Fitting a nanobody to a charged and greasy site on a DUF2147 protein

A site that sets charged side chains beside greasy ones poses two chemical problems at once. A binder must cover the hydrocarbon closely enough to exclude water, yet give any charge it buries a suitable partner. The target here, a DUF2147 domain-containing protein from Sphingomonadaceae, offered such a mixture of acidic, basic and hydrophobic residues. Every structure, gain, loss and tie described below was estimated by computation, and none was measured.

The target sequence: MAMGRLWAALALLATAANVPVPQPEGRQPQGLWLGPHNNVAVRTGPCGDRLCGWIVWADREAQADARDGGTARLVGTELLEDYRAEGKGQWRGTVFVPDLGRRFSSQISQLSPGQLRVKGCILGGLICKSQLWTRIERLPGQS

The starting nanobody: QVQLQESGGGLVQPGGSLRLSCAASGTDEPPFFMGWYRQAPGKERELVASILAGVITKYAESVEGRFTISRDNVKNTLYLQMNSLKPEDTAMYYCRDKESGSWGQGTQVTVSS

Predicted starting complex, target first:
Amino acid sequence: MAMGRLWAALALLATAANVPVPQPEGRQPQGLWLGPHNNVAVRTGPCGDRLCGWIVWADREAQADARDGGTARLVGTELLEDYRAEGKGQWRGTVFVPDLGRRFSSQISQLSPGQLRVKGCILGGLICKSQLWTRIERLPGQS
Amino acid sequence: QVQLQESGGGLVQPGGSLRLSCAASGTDEPPFFMGWYRQAPGKERELVASILAGVITKYAESVEGRFTISRDNVKNTLYLQMNSLKPEDTAMYYCRDKESGSWGQGTQVTVSS
Repeated sequence: MAMGRLWAALALLATAANVPVPQPEGRQPQGLWLGPHNNVAVRTGPCGDRLCGWIVWADREAQADARDGGTARLVGTELLEDYRAEGKGQWRGTVFVPDLGRRFSSQISQLSPGQLRVKGCILGGLICKSQLWTRIERLPGQS
Repeated sequence: QVQLQESGGGLVQPGGSLRLSCAASGTDEPPFFMGWYRQAPGKERELVASILAGVITKYAESVEGRFTISRDNVKNTLYLQMNSLKPEDTAMYYCRDKESGSWGQGTQVTVSS
């Protein structure tokens, strides 16, 4: 007298539909960045499938300059708009210049884990200016 | 270390003209983004005009059509041509390198009959 127990093992192949992991080419340009004059800090991060950047801190003079250009609230303003990858360590998008109230074509190059080159151009790329931004771990005035 | 020195201010009658100059020194390259500001007695300093890359200009509404900002890259000098001057234009005028934040010492413009 032996009643066999039927074990119905339902093998569920759960394929996790995960978003593809980005290539491990070093640190992404996401993080907290201080401008070259120590007066503006920008947080970079994803905005959909793009890279964006928002002002998270500015000194009093930078805020006054932005108001003169027509930007009433500098902190929270999107400075770096819709950058898409354009090769290893390179992104292309649009930079907003609050002091002028104008947008320009732009490229971002990550030179090292702690250094970002932000380049803006006018006249179809004939005249360009670059700034070097430095990664920071804390906003100015925080310990 | 950019150093800025304004000149060309003075006393002028309403409807007159002046040209302000701002000589930049202490750098081999012309400042990329510059502006003129003014401050009247008892008022806050305000932007008058700015110029990016020597070509892209912005003017305060109160001066548009009367004032012209320009830059001479060879002399490393910023100019403000002021025409049709009004008593309301009376102020201390300052040159500024907007990239570094450096200010000049100022030059007085007085518009009075």

Residues are numbered sequentially along each chain, without an antibody numbering scheme. Each candidate was made from the best design so far, called the reference, and compared with it. Edits always refer to the binder, whose three binding loops are CDR1, CDR2 and CDR3.

With Arg96 to His in CDR3, the first candidate likely ranked far below the reference as a binder. The arginine had rested against the target's Glu61 and formed salt bridges with Glu61 and Asp65, both in helical structure. With histidine, the binder could not be placed reliably. Histidine is shorter and mostly uncharged at neutral pH, so it probably could not pair with these acids as arginine had.

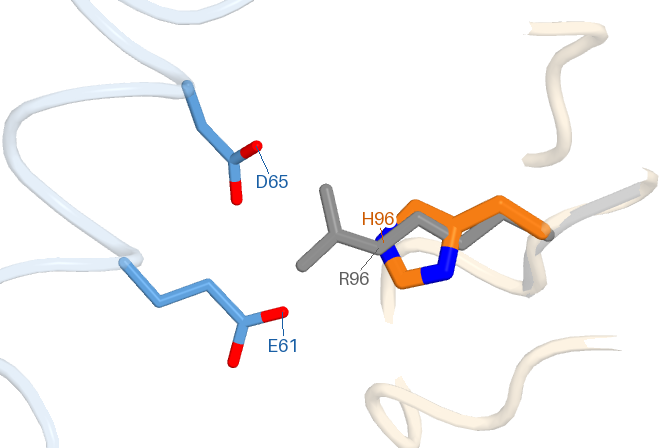
Arg96 to His laid onto the earlier pose near the target's Glu61 and Asp65, with the old side chain gray, the new one orange and target residues blue. Only one of the repeated predictions is pictured each time, with dashes for its possible hydrogen bonds; a bond that most other predictions lack is treated as absent in the text.

Next came Gly101 to Gln, also in CDR3, and the predicted verdict was a gain. Glycine had only grazed the target's Glu61, whereas glutamine lay against it. A neutral, polar side chain plausibly added contact without bringing another negative charge near the acid. This candidate became the reference.

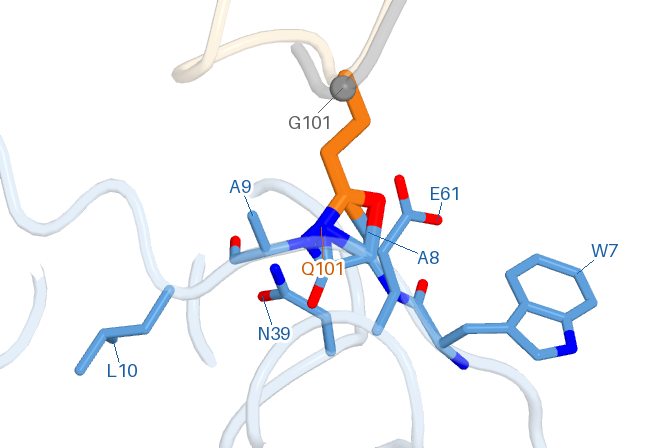
Gly101 to Gln, with target residues including Asn39 and Glu61.

When Ile56 to Leu was made in CDR2, predicted binding went down. Isoleucine had touched the target's Arg102, Phe104 and Ile122, all in strands. Leucine kept the two hydrophobic partners but lost Arg102. Since these side chains are isomers, the position of the branch presumably mattered.

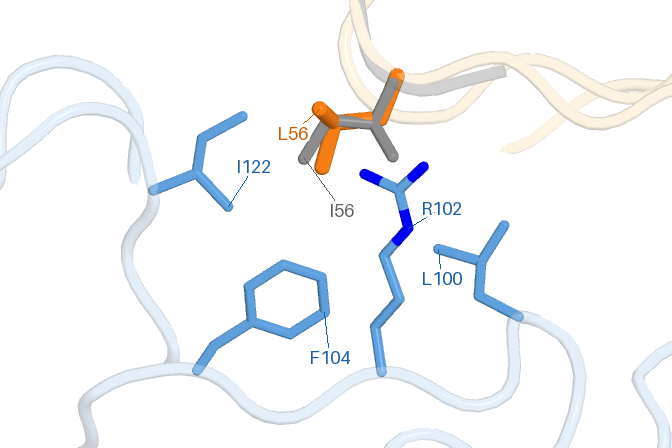
Ile56 to Leu, with the target's Leu100, Arg102, Phe104 and Ile122.

With both Phe33 to Val in CDR1 and Ile56 to Leu present, the binder's modelled hold loosened greatly. No dependable pose emerged. Phe33 had covered the target's loop residues Asp99 and Leu100, a reach that the small valine probably lacked. The leucine edit alone had cost less, which implicated the valine, although that was never tested separately.

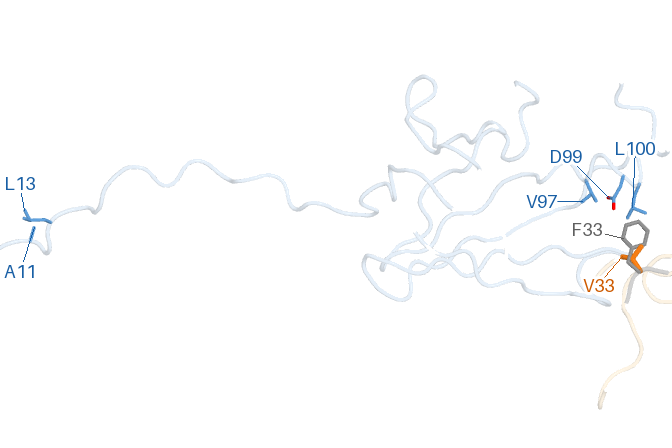
Phe33 to Val, with target residues including Val97, Asp99 and Leu100.

Given Phe33 to Tyr, the candidate was expected to fall short of the reference. The ring still lay against the target's Asp99 and Leu100, so the contacts did not explain the loss. One possibility was that the added hydroxyl gave up water without finding a good partner.

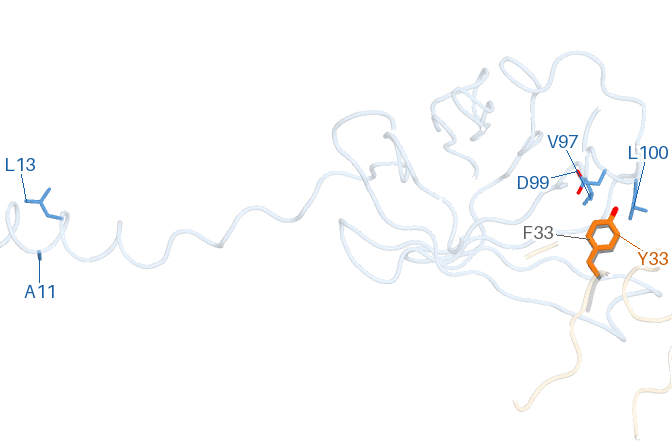
Phe33 to Tyr, with target residues including Asp99 and Leu100.

With Lys98 to Arg in CDR3, the binder likely ranked far below the reference. Lysine had formed salt bridges with the target's Asp65 and Asp99 while resting against the latter. Arginine still touched that Asp99, but the salt bridges gave way to hydrogen bonds with the backbone of both residues. Positive charge alone was apparently insufficient: lysine's compact ammonium group may have fitted where arginine's broad, flat tip could not.

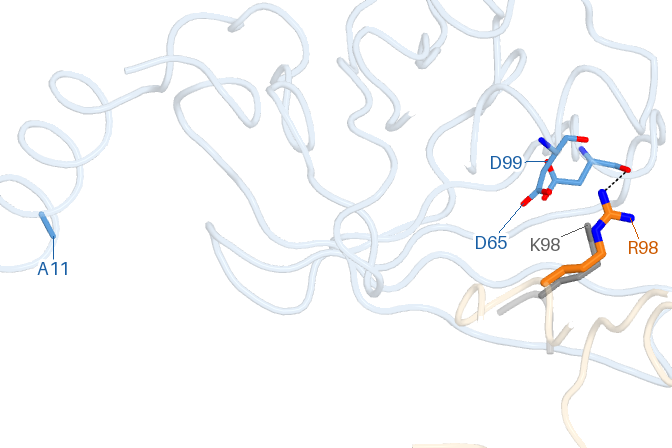
Lys98 to Arg, with the target's Ala11, Asp65 and Asp99.

For Leu52 to Ile in CDR2, the computed verdict was a large loss. Leucine had nestled against the target's Leu100 and Phe104, and its replacement left no trustworthy pose. Isoleucine is similarly greasy but branches closer to the backbone, which suggested that this patch demanded a particular shape.

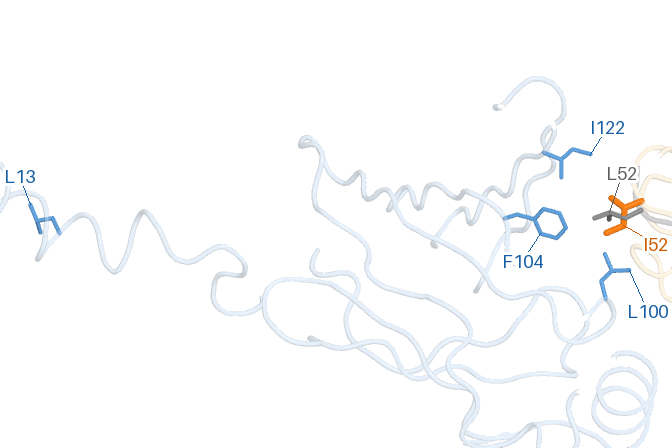
Leu52 to Ile, with target residues including Leu100, Phe104 and Ile122.

When Lys98 to Ile and Gln101 to Gly were made together, predicted binding dropped steeply. The complex could not be modelled with confidence. Restoring glycine made this simply the starting design with Ile98, and the starting design had found a pose. That pointed to the loss of lysine, since isoleucine has no charge to offer the target's Asp65 and Asp99.

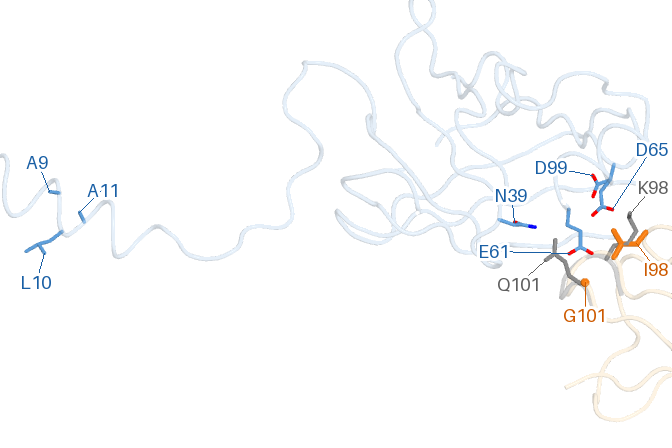
Lys98 to Ile and Gln101 to Gly, with target residues including Glu61, Asp65 and Asp99.

With Lys58 to Thr in place in CDR2, the predicted hold weakened. Lysine had lain against the target's Gly69 and Leu100, while threonine lost Gly69 and only brushed Leu100. This lysine had no salt bridge, so its value probably lay in its long hydrocarbon stem.

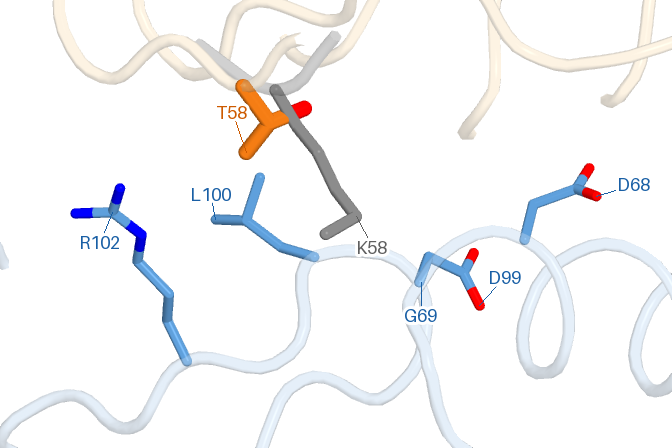
Lys58 to Thr, with target residues including Asp68, Gly69 and Leu100.

Given Lys98 to Leu and Gln101 to Phe, the candidate was expected to fall far short of the reference. It had no convincing pose. Hydrophobic side chains had replaced both the lysine that paired with the target's aspartates and the glutamine beside its Glu61. Either could have suited these acidic surroundings poorly, and their effects could not be separated.

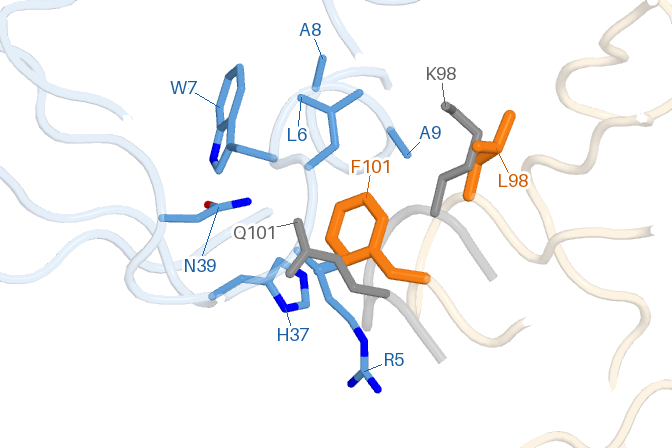
Lys98 to Leu and Gln101 to Phe, with target residues including His37 and Asn39.

With Leu52 to Tyr, the binder likely ranked well below the reference, a large drop. Tyrosine still met the target's Leu100 and Phe104, but the binder shifted on the target, perhaps to accommodate the larger ring. Together with the isoleucine result, this suggested a space closely matched to leucine.

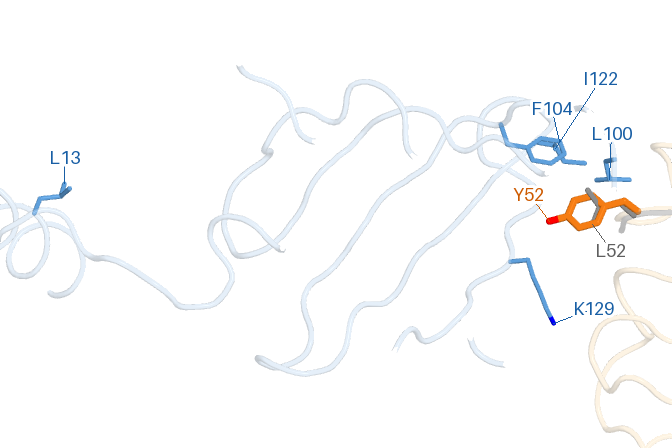
Leu52 to Tyr, with target residues including Leu100, Phe104 and Ile122.

Lys98 to Phe was paired with Glu99 to Lys in CDR3, and the predicted verdict was a heavy loss. No reliable pose was found. The binder's Glu99 had touched the target's His37 and formed a salt bridge with its Lys129. The edits thus removed the positive partner of the target's aspartates and may have set like charges together at Lys129. Neither edit could be blamed individually.

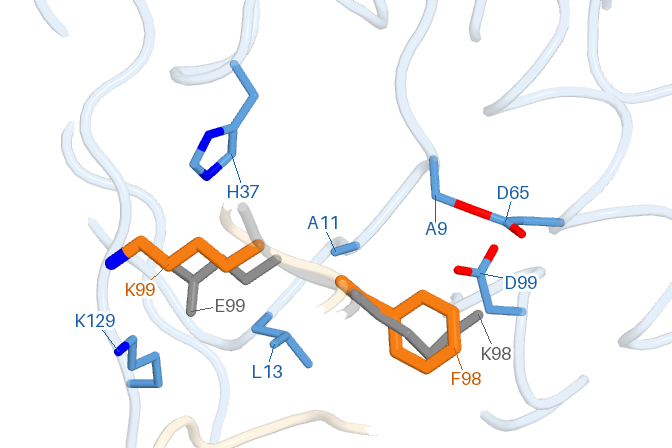
Lys98 to Phe and Glu99 to Lys laid onto the earlier pose, with target residues including His37, Asp65, Asp99 and Lys129.

When Ala53 to Gly in CDR2 and Glu99 to Asp were made together, predicted binding went up. Alanine had rested on the target's Ile127, while glycine only skimmed Ile122 and Ile127. The shorter acid lost the salt bridge to the target's Lys129 but made a backbone hydrogen bond with its His37, and the binder's Val55 gained contact with the target's Leu123. The loops may have settled more comfortably, though neither edit could take the credit alone. Both were carried into the new reference.

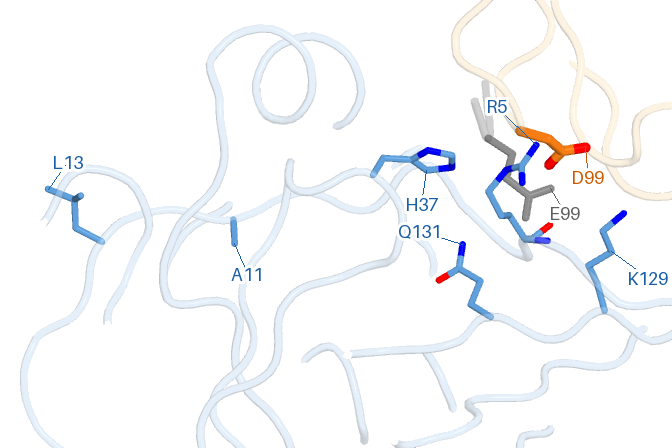
Glu99 to Asp, with target residues including His37, Lys129 and Gln131.

With Ser100 to Gln present in CDR3, the modelled hold stayed about the same. Both side chains made only glancing contact with the target's His37, so the extra length seemingly found nothing useful to do. The reference kept its serine.

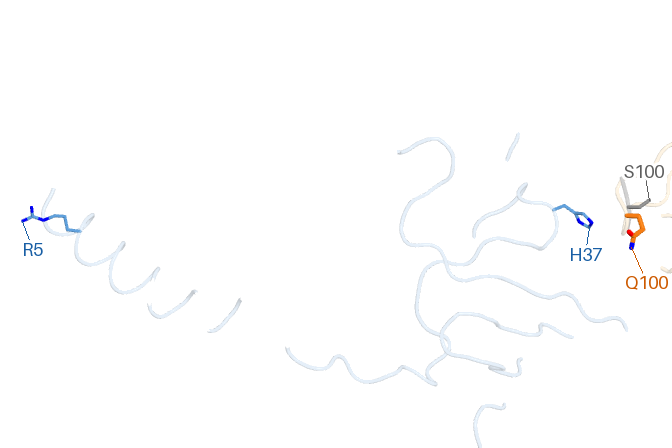
Ser100 to Gln, with the target's Arg5 and His37.

Given the binder's Asp99 to Met, the candidate was expected to roughly equal the reference. The backbone hydrogen bond with the target's His37 disappeared, and methionine lay against its Lys129 and Gln131 instead. Elsewhere, the binder's Val55, Arg96 and Gln101 gained contact with the target's Ile122, Glu61 and Asn39, respectively. These changes perhaps balanced out, suggesting that a negative charge was not essential here. The edit was not kept.

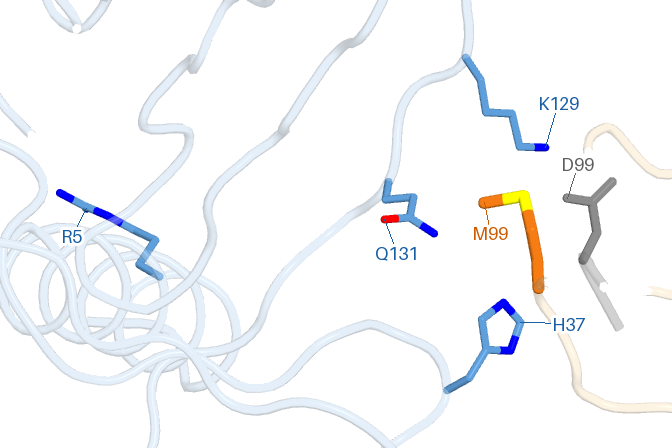
The binder's Asp99 to Met, with target residues including His37, Lys129 and Gln131.

With Ser50 to Leu in CDR2, the binder likely ranked above the reference. Serine had scarcely reached the target's Leu100, whereas leucine sat against it, joining the binder's Phe33, Leu52 and Lys58. Replacing a small polar group with hydrocarbon probably shielded that greasy side chain more fully from water. This candidate became the reference.

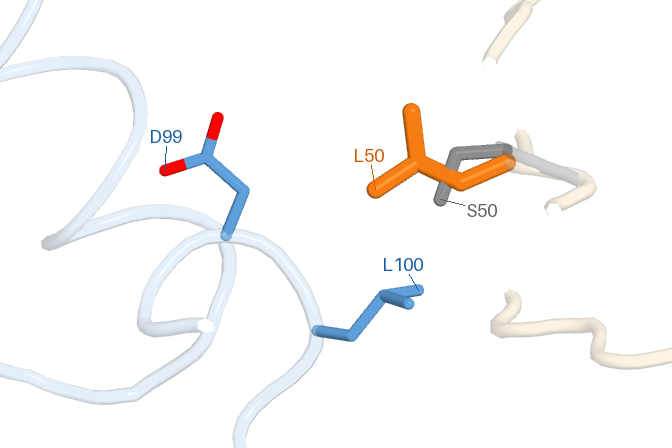
Ser50 to Leu, with the target's Asp99 and Leu100.

For the binder's Asp99 to Thr, the computed verdict was a loss. The backbone hydrogen bond with the target's His37 survived, so the contacts gave no explanation. Lost charge seemed an incomplete answer, because methionine had been tolerated. Threonine's branch near the backbone may instead have suited the loop poorly.

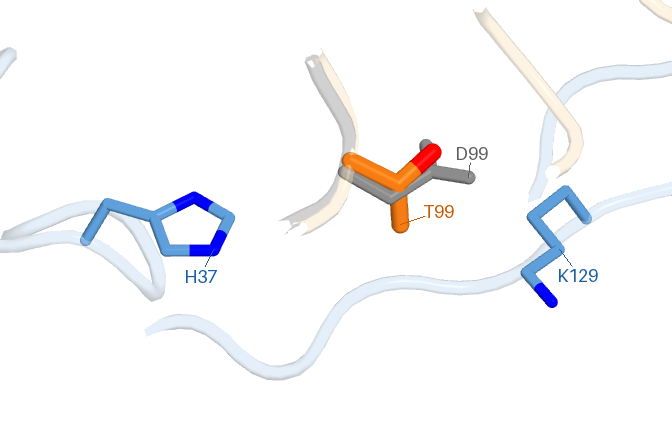
The binder's Asp99 to Thr, with the target's His37 and Lys129.

The best design overall carried Ser50 to Leu, Ala53 to Gly, Glu99 to Asp and Gly101 to Gln. It was predicted to bind far better than the start, with a confidently modelled interface. Its Gln101 now rested against the target's His37 rather than Glu61, a reminder that contacts can move as edits accumulate.

Its sequence: QVQLQESGGGLVQPGGSLRLSCAASGTDEPPFFMGWYRQAPGKERELVALILGGVITKYAESVEGRFTISRDNVKNTLYLQMNSLKPEDTAMYYCRDKDSQSWGQGTQVTVSS

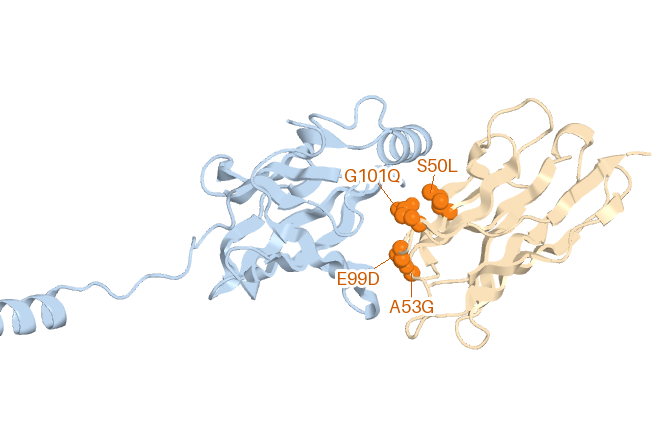
The whole final complex, with the target pale blue, the binder pale orange and side chains that differ from the start as orange spheres.

The predictions favored a binder that met the target's acids with precisely placed positive charges: Arg96 for Glu61 and Asp65, and Lys98 for Asp65 and Asp99. They also favored close hydrophobic cover of the target's Leu100, Phe104 and Ile122, supplied between them by the binder's Phe33, Leu50, Leu52, Ile56 and the stem of Lys58. The binder's Phe32, Leu47 and Val55 added contact but were never varied. Near the target's His37, the favored binder residues were a neutral, polar Gln101 and Asp99, the latter gained together with Gly53, while position 100 accepted serine or glutamine.

The predictions argued against removing the binder's positive charge at 96 or 98, shortening Lys58, or placing threonine at 99. They also warned against assuming that similar residues are interchangeable: arginine at 98, tyrosine at 33, isoleucine at 52 and leucine at 56 all preserved the broad chemistry, yet all lowered predicted binding.